Student: The target is a lipocalin-like domain-containing protein from Tenacibaculum: MKNLLILCIAIITLGTSCSSNDEKNLDPLIGNWYKFSENKKEVNDCEKKTTLNFKENGDYSISLYEALTNGDCISDGMDTGKWANKGNNNYGIILAGDNFEVIQKITFGENSSSFTFTEKEEDGTTYTTTYKRK

The starting nanobody, numbered sequentially, is: QVQLQESGGGLVQPGGSLRLSCAASGSISRIKVMGWYRQVPGKERELVATITSDGITSFADSARGRFTISRGNAKNTVYLQMNNLKPEDTAVYYCWSLYTDGFWSQTWGQGTQVTVSS

Predicted starting complex, target first:
Amino acid sequence: MKNLLILCIAIITLGTSCSSNDEKNLDPLIGNWYKFSENKKEVNDCEKKTTLNFKENGDYSISLYEALTNGDCISDGMDTGKWANKGNNNYGIILAGDNFEVIQKITFGENSSSFTFTEKEEDGTTYTTTYKRK
Amino acid sequence: QVQLQESGGGLVQPGGSLRLSCAASGSISRIKVMGWYRQVPGKERELVATITSDGITSFADSARGRFTISRGNAKNTVYLQMNNLKPEDTAVYYCWSLYTDGFWSQTWGQGTQVTVSS
């Protein structure tokens, strides 16, 4: 199989349970989340407008906000894509218009009221971000 | 956020060569992948080549062996060397970047036209 220009293309399968009850066990990532902290420091009210949405149908979106030095809060853009649970707290993200799947480990807080992810910058510095459920 | 600007497109005869450049600005330390897509009017964009921040490259089958991708000395510039060009390489070439800003995000340049005349 060709693995040309992509690190990974995954077929997204959500909740392939054979459960017979009328309720689904929803992925804890489903919902609306706001940015709460970076590197364990709470972000300002403008940056808290940055929100993530993960829908049951596999849709993903982010709305970004940035506080300017003059105190204005501006939208920094929006992106959309697809997401899927890959197991072991790993999630796949594919942004619209490309075919790259990013695998991101996510750690949920108590009662899935928050989640945290960590990324590494080129200089080896880690960068941890926490989102809270809206 | 990251902004991208392409250059180096143009008209070339079959068998010829072109070098495309892409300069990134803004939050460039958060860039994880840069690369090139191309689009023929009426068709979806297709990936041509990528390079990761640690230098790992990848190519579409149509480009493999003919195109190379590299980073400039500064991390904010990426080059696509296109050799042995064919009429089917005619397209608008877009620089693309995958980066983190709050979460995973991407950005596109405005595009540069490559025309391979038969």

Tutor: All structures and binding effects here are computed, not measured.

Student: What do the binder mutations R30L and F103K do?

Tutor: They are predicted to destabilize the complex greatly. In CDR1, R30 forms a salt bridge with target E121, while F103 in CDR3 nestles among target L52, F54, Y60, I93 and F117. The variant cannot be placed reliably. Burying lysine's charge in that hydrophobic pocket is probably costly, though either mutation could contribute.

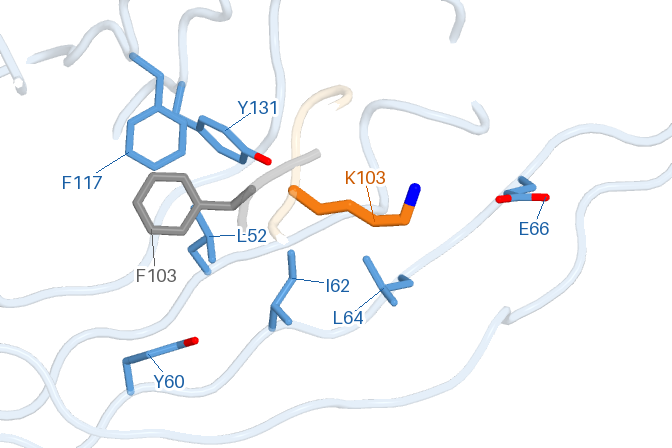
Binder F103K is shown with the old side chain gray, the new one orange, and target residues including L52, Y60 and F117 blue. Only one of the repeated predictions is pictured each time, with dashes for its possible hydrogen bonds; the discussion ignores those that don't recur across predictions.

Student: What about D101S?

Tutor: Predicted affinity is higher. This CDR3 aspartate sits near target D76, whereas serine only grazes target I62 and L64, so the gain likely comes from removing charge repulsion. This variant becomes the parent sequence.

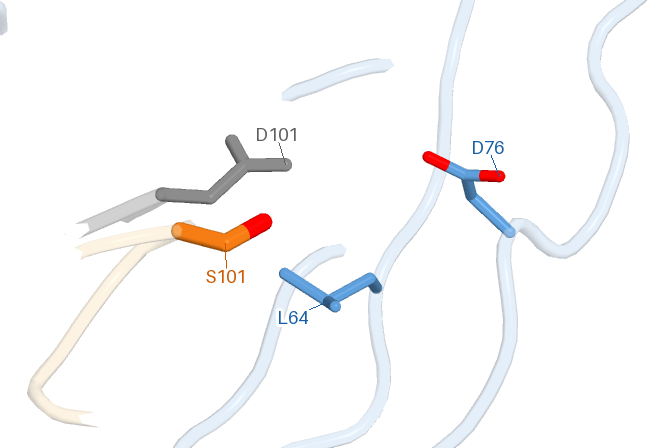
Binder D101S is shown with target L64 and D76.

Student: And S29D, G102E and F103P together?

Tutor: The variant is far less likely to bind, by the model. In the parent sequence, S29 brushes target E121, the G102 backbone hydrogen-bonds to target Y131, and F103 fills the pocket. No dependable arrangement emerges afterward. Added negative charge, a constrained loop and the missing ring could all matter.

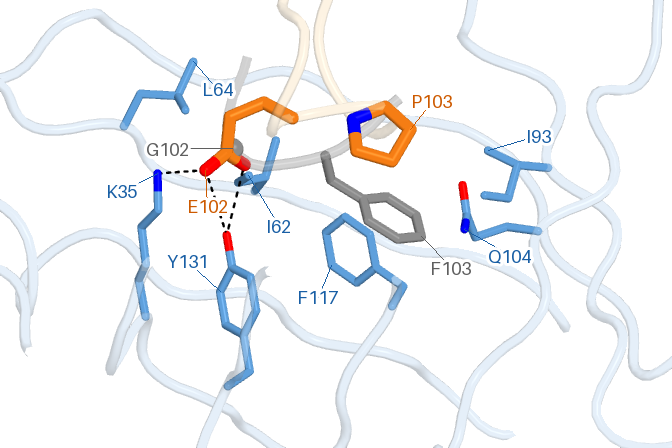
Binder F103P and G102E appear with target I93, F117 and Y131.

Student: How does G102P with F103Y fare?

Tutor: It is predicted to bind far worse, and its position on the target is uncertain. Proline may distort the backbone that reaches target Y131, while tyrosine brings a polar hydroxyl to a largely nonpolar pocket.

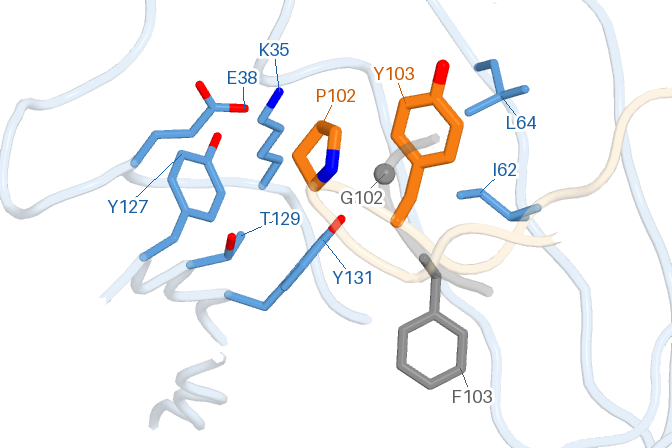
Binder F103Y and G102P appear with target I62, L64 and Y131.

Student: What happens with K32E and W104L?

Tutor: Predicted affinity is much lower. Binder K32 in CDR1 forms a salt bridge with target E119, and glutamate puts like charges together instead. Binder R71 also loses its bridge to target E122. Leucine keeps W104's contacts with target Y60, I93 and V102, but cannot hydrogen-bond to target Q104. The two mutations' effects cannot be separated.

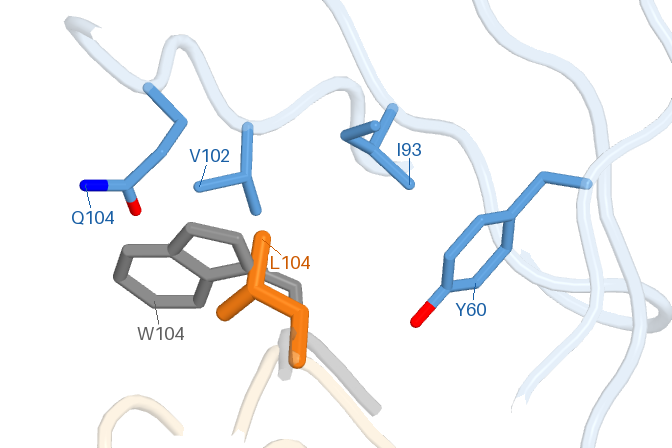
Binder W104L is shown with target Y60, I93, V102 and Q104.

Student: What about I28T and D54S?

Tutor: Predicted affinity is essentially unchanged, so neither is kept. Binder position 28 makes no lasting contact either way. In CDR2, S54 gains hydrogen bonds to target E122, but binder R71 loses its salt bridge there, so the changes may cancel.

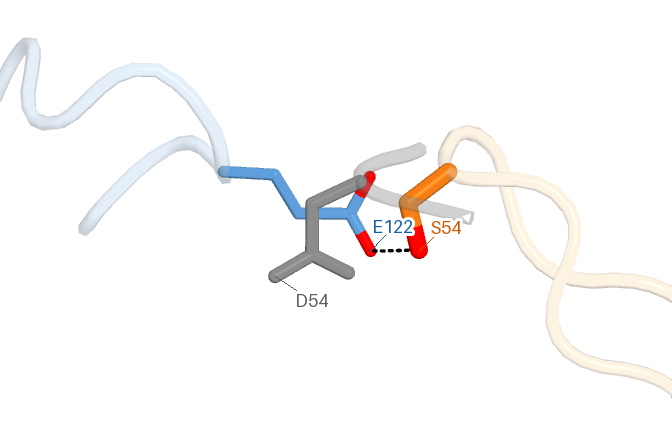
Binder D54S is shown beside target E122.

Student: And V33A, W96Y and Q106V?

Tutor: Together they are predicted to stabilize the complex, and all three join the parent sequence. In CDR3, V106 trades glutamine's hydrogen bond to the target A96 backbone for packing that extends from target L95 to A96 and F100. Binder Y96 retains tryptophan's contact with target F100, which binder A33 gives up and framework Y37 gains. A better fit to this hydrophobic patch is plausible, but no single mutation can be credited.

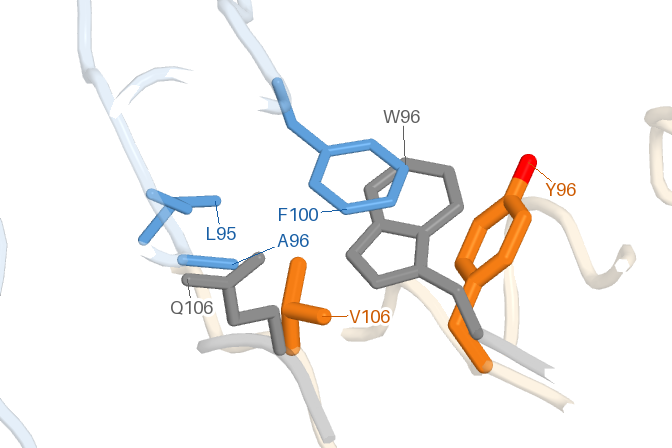
Binder Q106V and W96Y appear with target L95, A96 and F100.

Student: What do Y96V and S101F do?

Tutor: This variant is predicted to bind much worse. Valine hardly reaches target F100, where tyrosine rested, and binder Y37 loses that contact too. Binder F101 lies against target E66, an acidic neighbor that probably offers a nonpolar ring little.

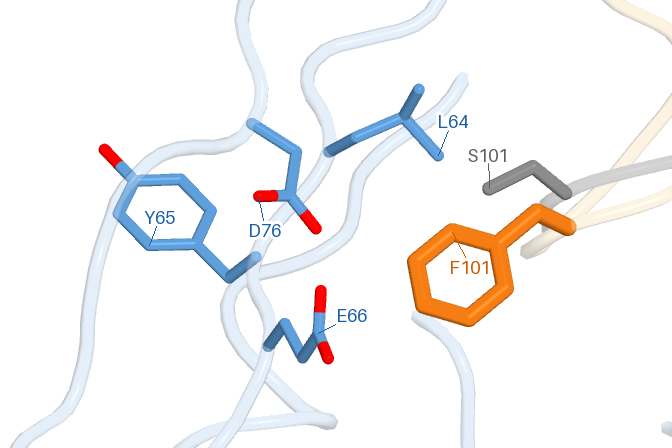
Binder S101F is shown with target L64, Y65, E66 and D76.

Student: How about I56R?

Tutor: The model finds binding about equally likely. Neither side chain at this CDR2 position steadily touches the target, and the parent sequence stays.

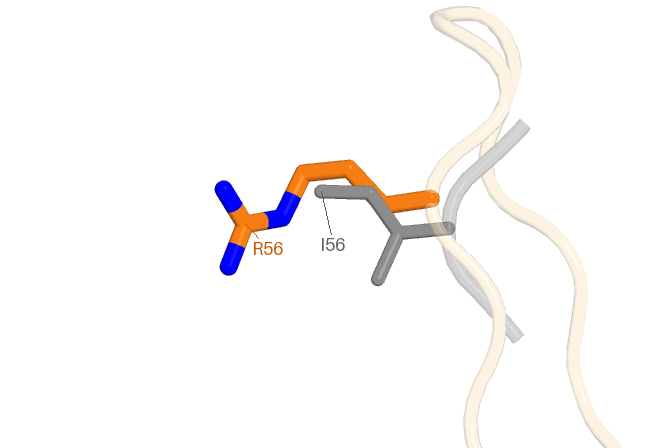
Binder I56R is shown with no target residue near enough to draw.

Student: And S101A with S105D?

Tutor: The pair is predicted to destabilize the complex strongly. Binder S105 in CDR3 hydrogen-bonds to target D79, and aspartate sets a negative charge against that acid. Repulsion may outweigh the packing that binder A101 gains with target L64.

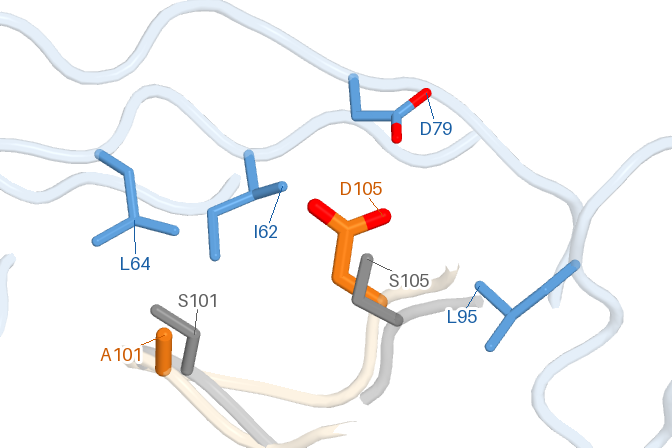
Binder S105D and S101A appear with target L64 and D79.

Student: What does G102R do alone?

Tutor: By the model, binding is far less likely. Glycine's backbone bonds to target Y131, while the arginine variant has no reliable placement. Glutamate and proline here also accompany large losses, suggesting that the loop needs glycine's small size or flexibility.

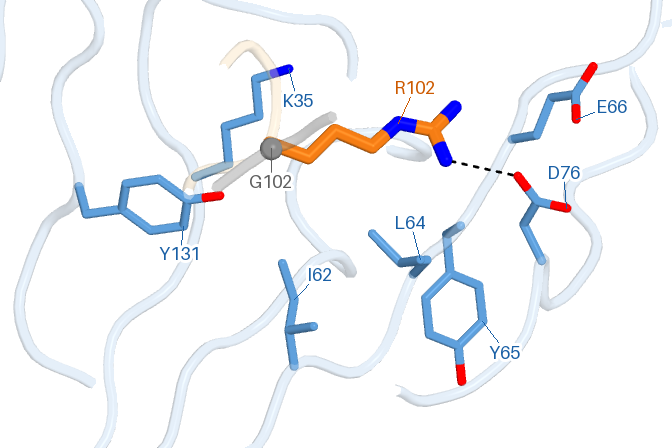
Binder G102R is shown with target L64, E66 and Y131.

Student: And T100S?

Tutor: Predicted affinity is much lower. Serine keeps this CDR3 position's hydrogen bond to target E119 but no longer packs against it, and binder W104 loses contact with target I93. Threonine's methyl group may help seat the loop.

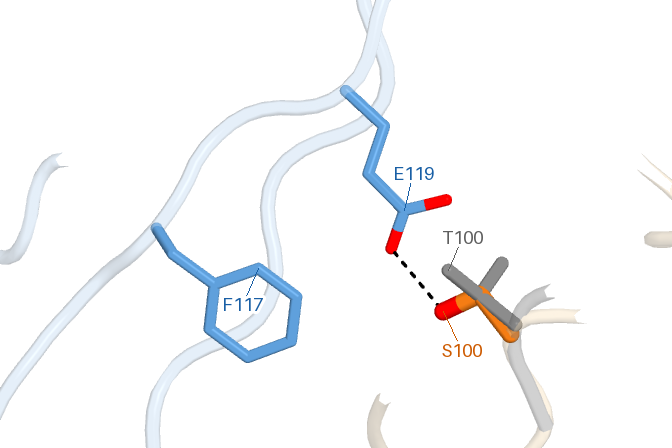
Binder T100S is shown with target F117 and E119.

Student: What about D54G and S58Y?

Tutor: This variant is predicted to bind better and becomes the parent sequence. Binder D54 only skims target E122, whereas G54 hydrogen-bonds to it through the backbone. Removing an acid near that glutamate may also help. Binder position 58 has no stable contact before or after, so contacts do not explain any part it plays.

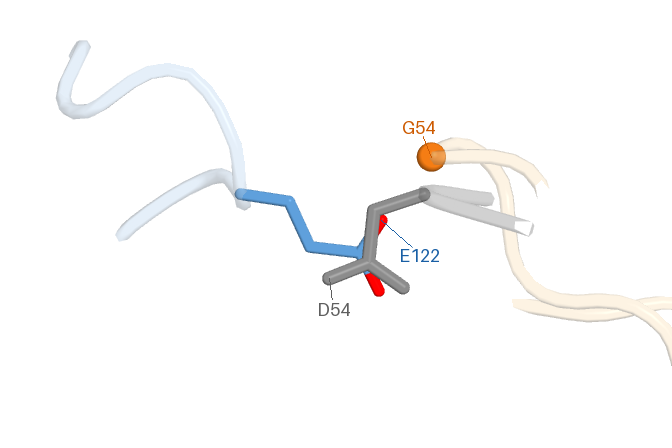
Binder D54G is shown beside target E122.

Student: How do K32Q, Y96W and T100S fare?

Tutor: They are predicted to destabilize the complex markedly. Neutral Q32 loses lysine's salt bridges to target E119 and E121, and S100 loses packing with E119, while W96 still meets target F100. Since T100S alone carries a large predicted penalty, the others' share is unclear.

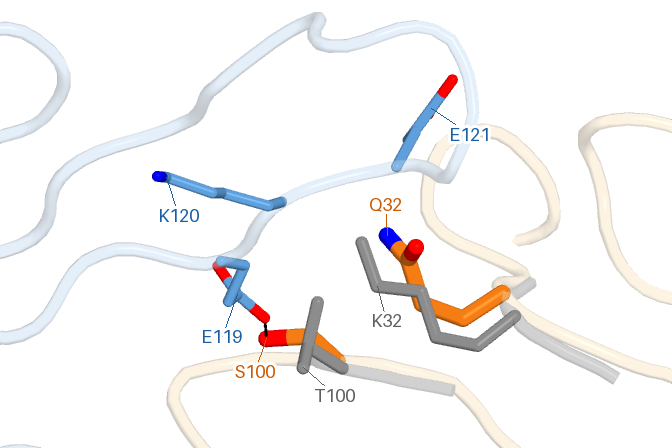
Binder K32Q and T100S appear with target E119, K120 and E121.

Student: And T52S with G54K?

Tutor: Predicted affinity is lower. Both CDR2 positions lose their hydrogen bonds to target E122. Lysine rests against that glutamate without forming a salt bridge, which apparently does not compensate.

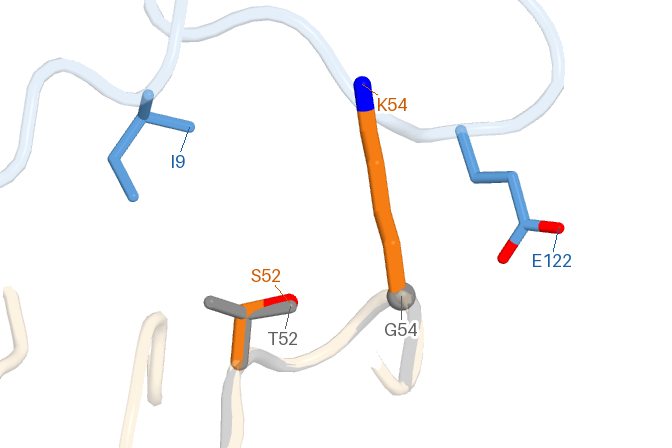
Binder G54K and T52S appear with target I9 and E122, the old binder overlaid on the new pose.

Student: What happens with S53P and F103Y?

Tutor: The variant is predicted to bind far worse. Tyrosine leaves phenylalanine's pocket for target I62 and L64, the binder shifts, and its K32 loses the bridge to target E121. Binder position 53 touches the target only lightly either way. Both variants containing F103Y suggest that the pocket disfavors the hydroxyl, although each also introduces a proline.

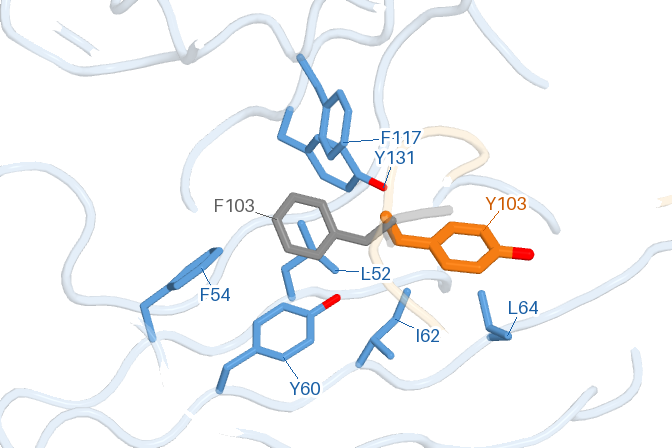
Binder F103Y is shown with target L52, F54, Y60, I62, L64 and F117.

Student: Which design is best overall?

Tutor: The one carrying V33A, D54G, S58Y, W96Y, D101S and Q106V is predicted to bind far better than the start, with a confidently modelled interface: QVQLQESGGGLVQPGGSLRLSCAASGSISRIKAMGWYRQVPGKERELVATITSGGITYFADSARGRFTISRGNAKNTVYLQMNNLKPEDTAVYYCYSLYTSGFWSVTWGQGTQVTVSS

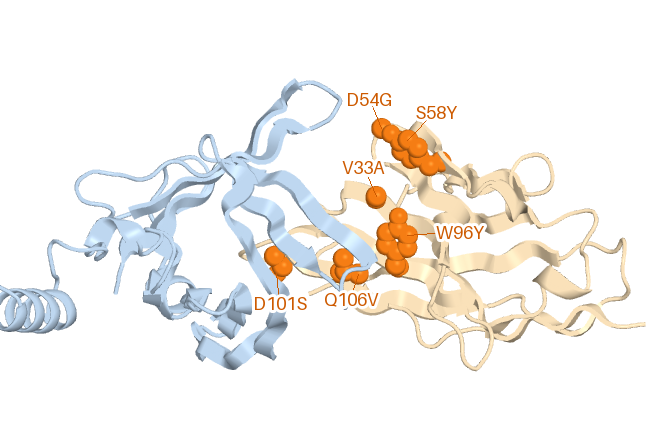
The final complex shows the target in pale blue, the binder in pale orange and the mutated side chains as orange spheres.

Student: What does this target want from a binder?

Tutor: The predictions favor a CDR3 that places F103 in the hydrophobic pocket, supported by glycine at 102, threonine at 100 and probably tryptophan at 104. Only the glycine and threonine preferences rest on single mutations. An aromatic residue at binder 96 and valine at 106 appear to suit the patch around target F100.

At the target's acidic residues, the predictions favor positive or neutral partners: binder R30 and K32 for target E119 and E121, binder T52 and the G54 backbone for target E122, and serines at binder 101 and 105 near target D76 and D79. They disfavor acids facing these sites, side chains at binder 102, and polar or proline replacements for F103.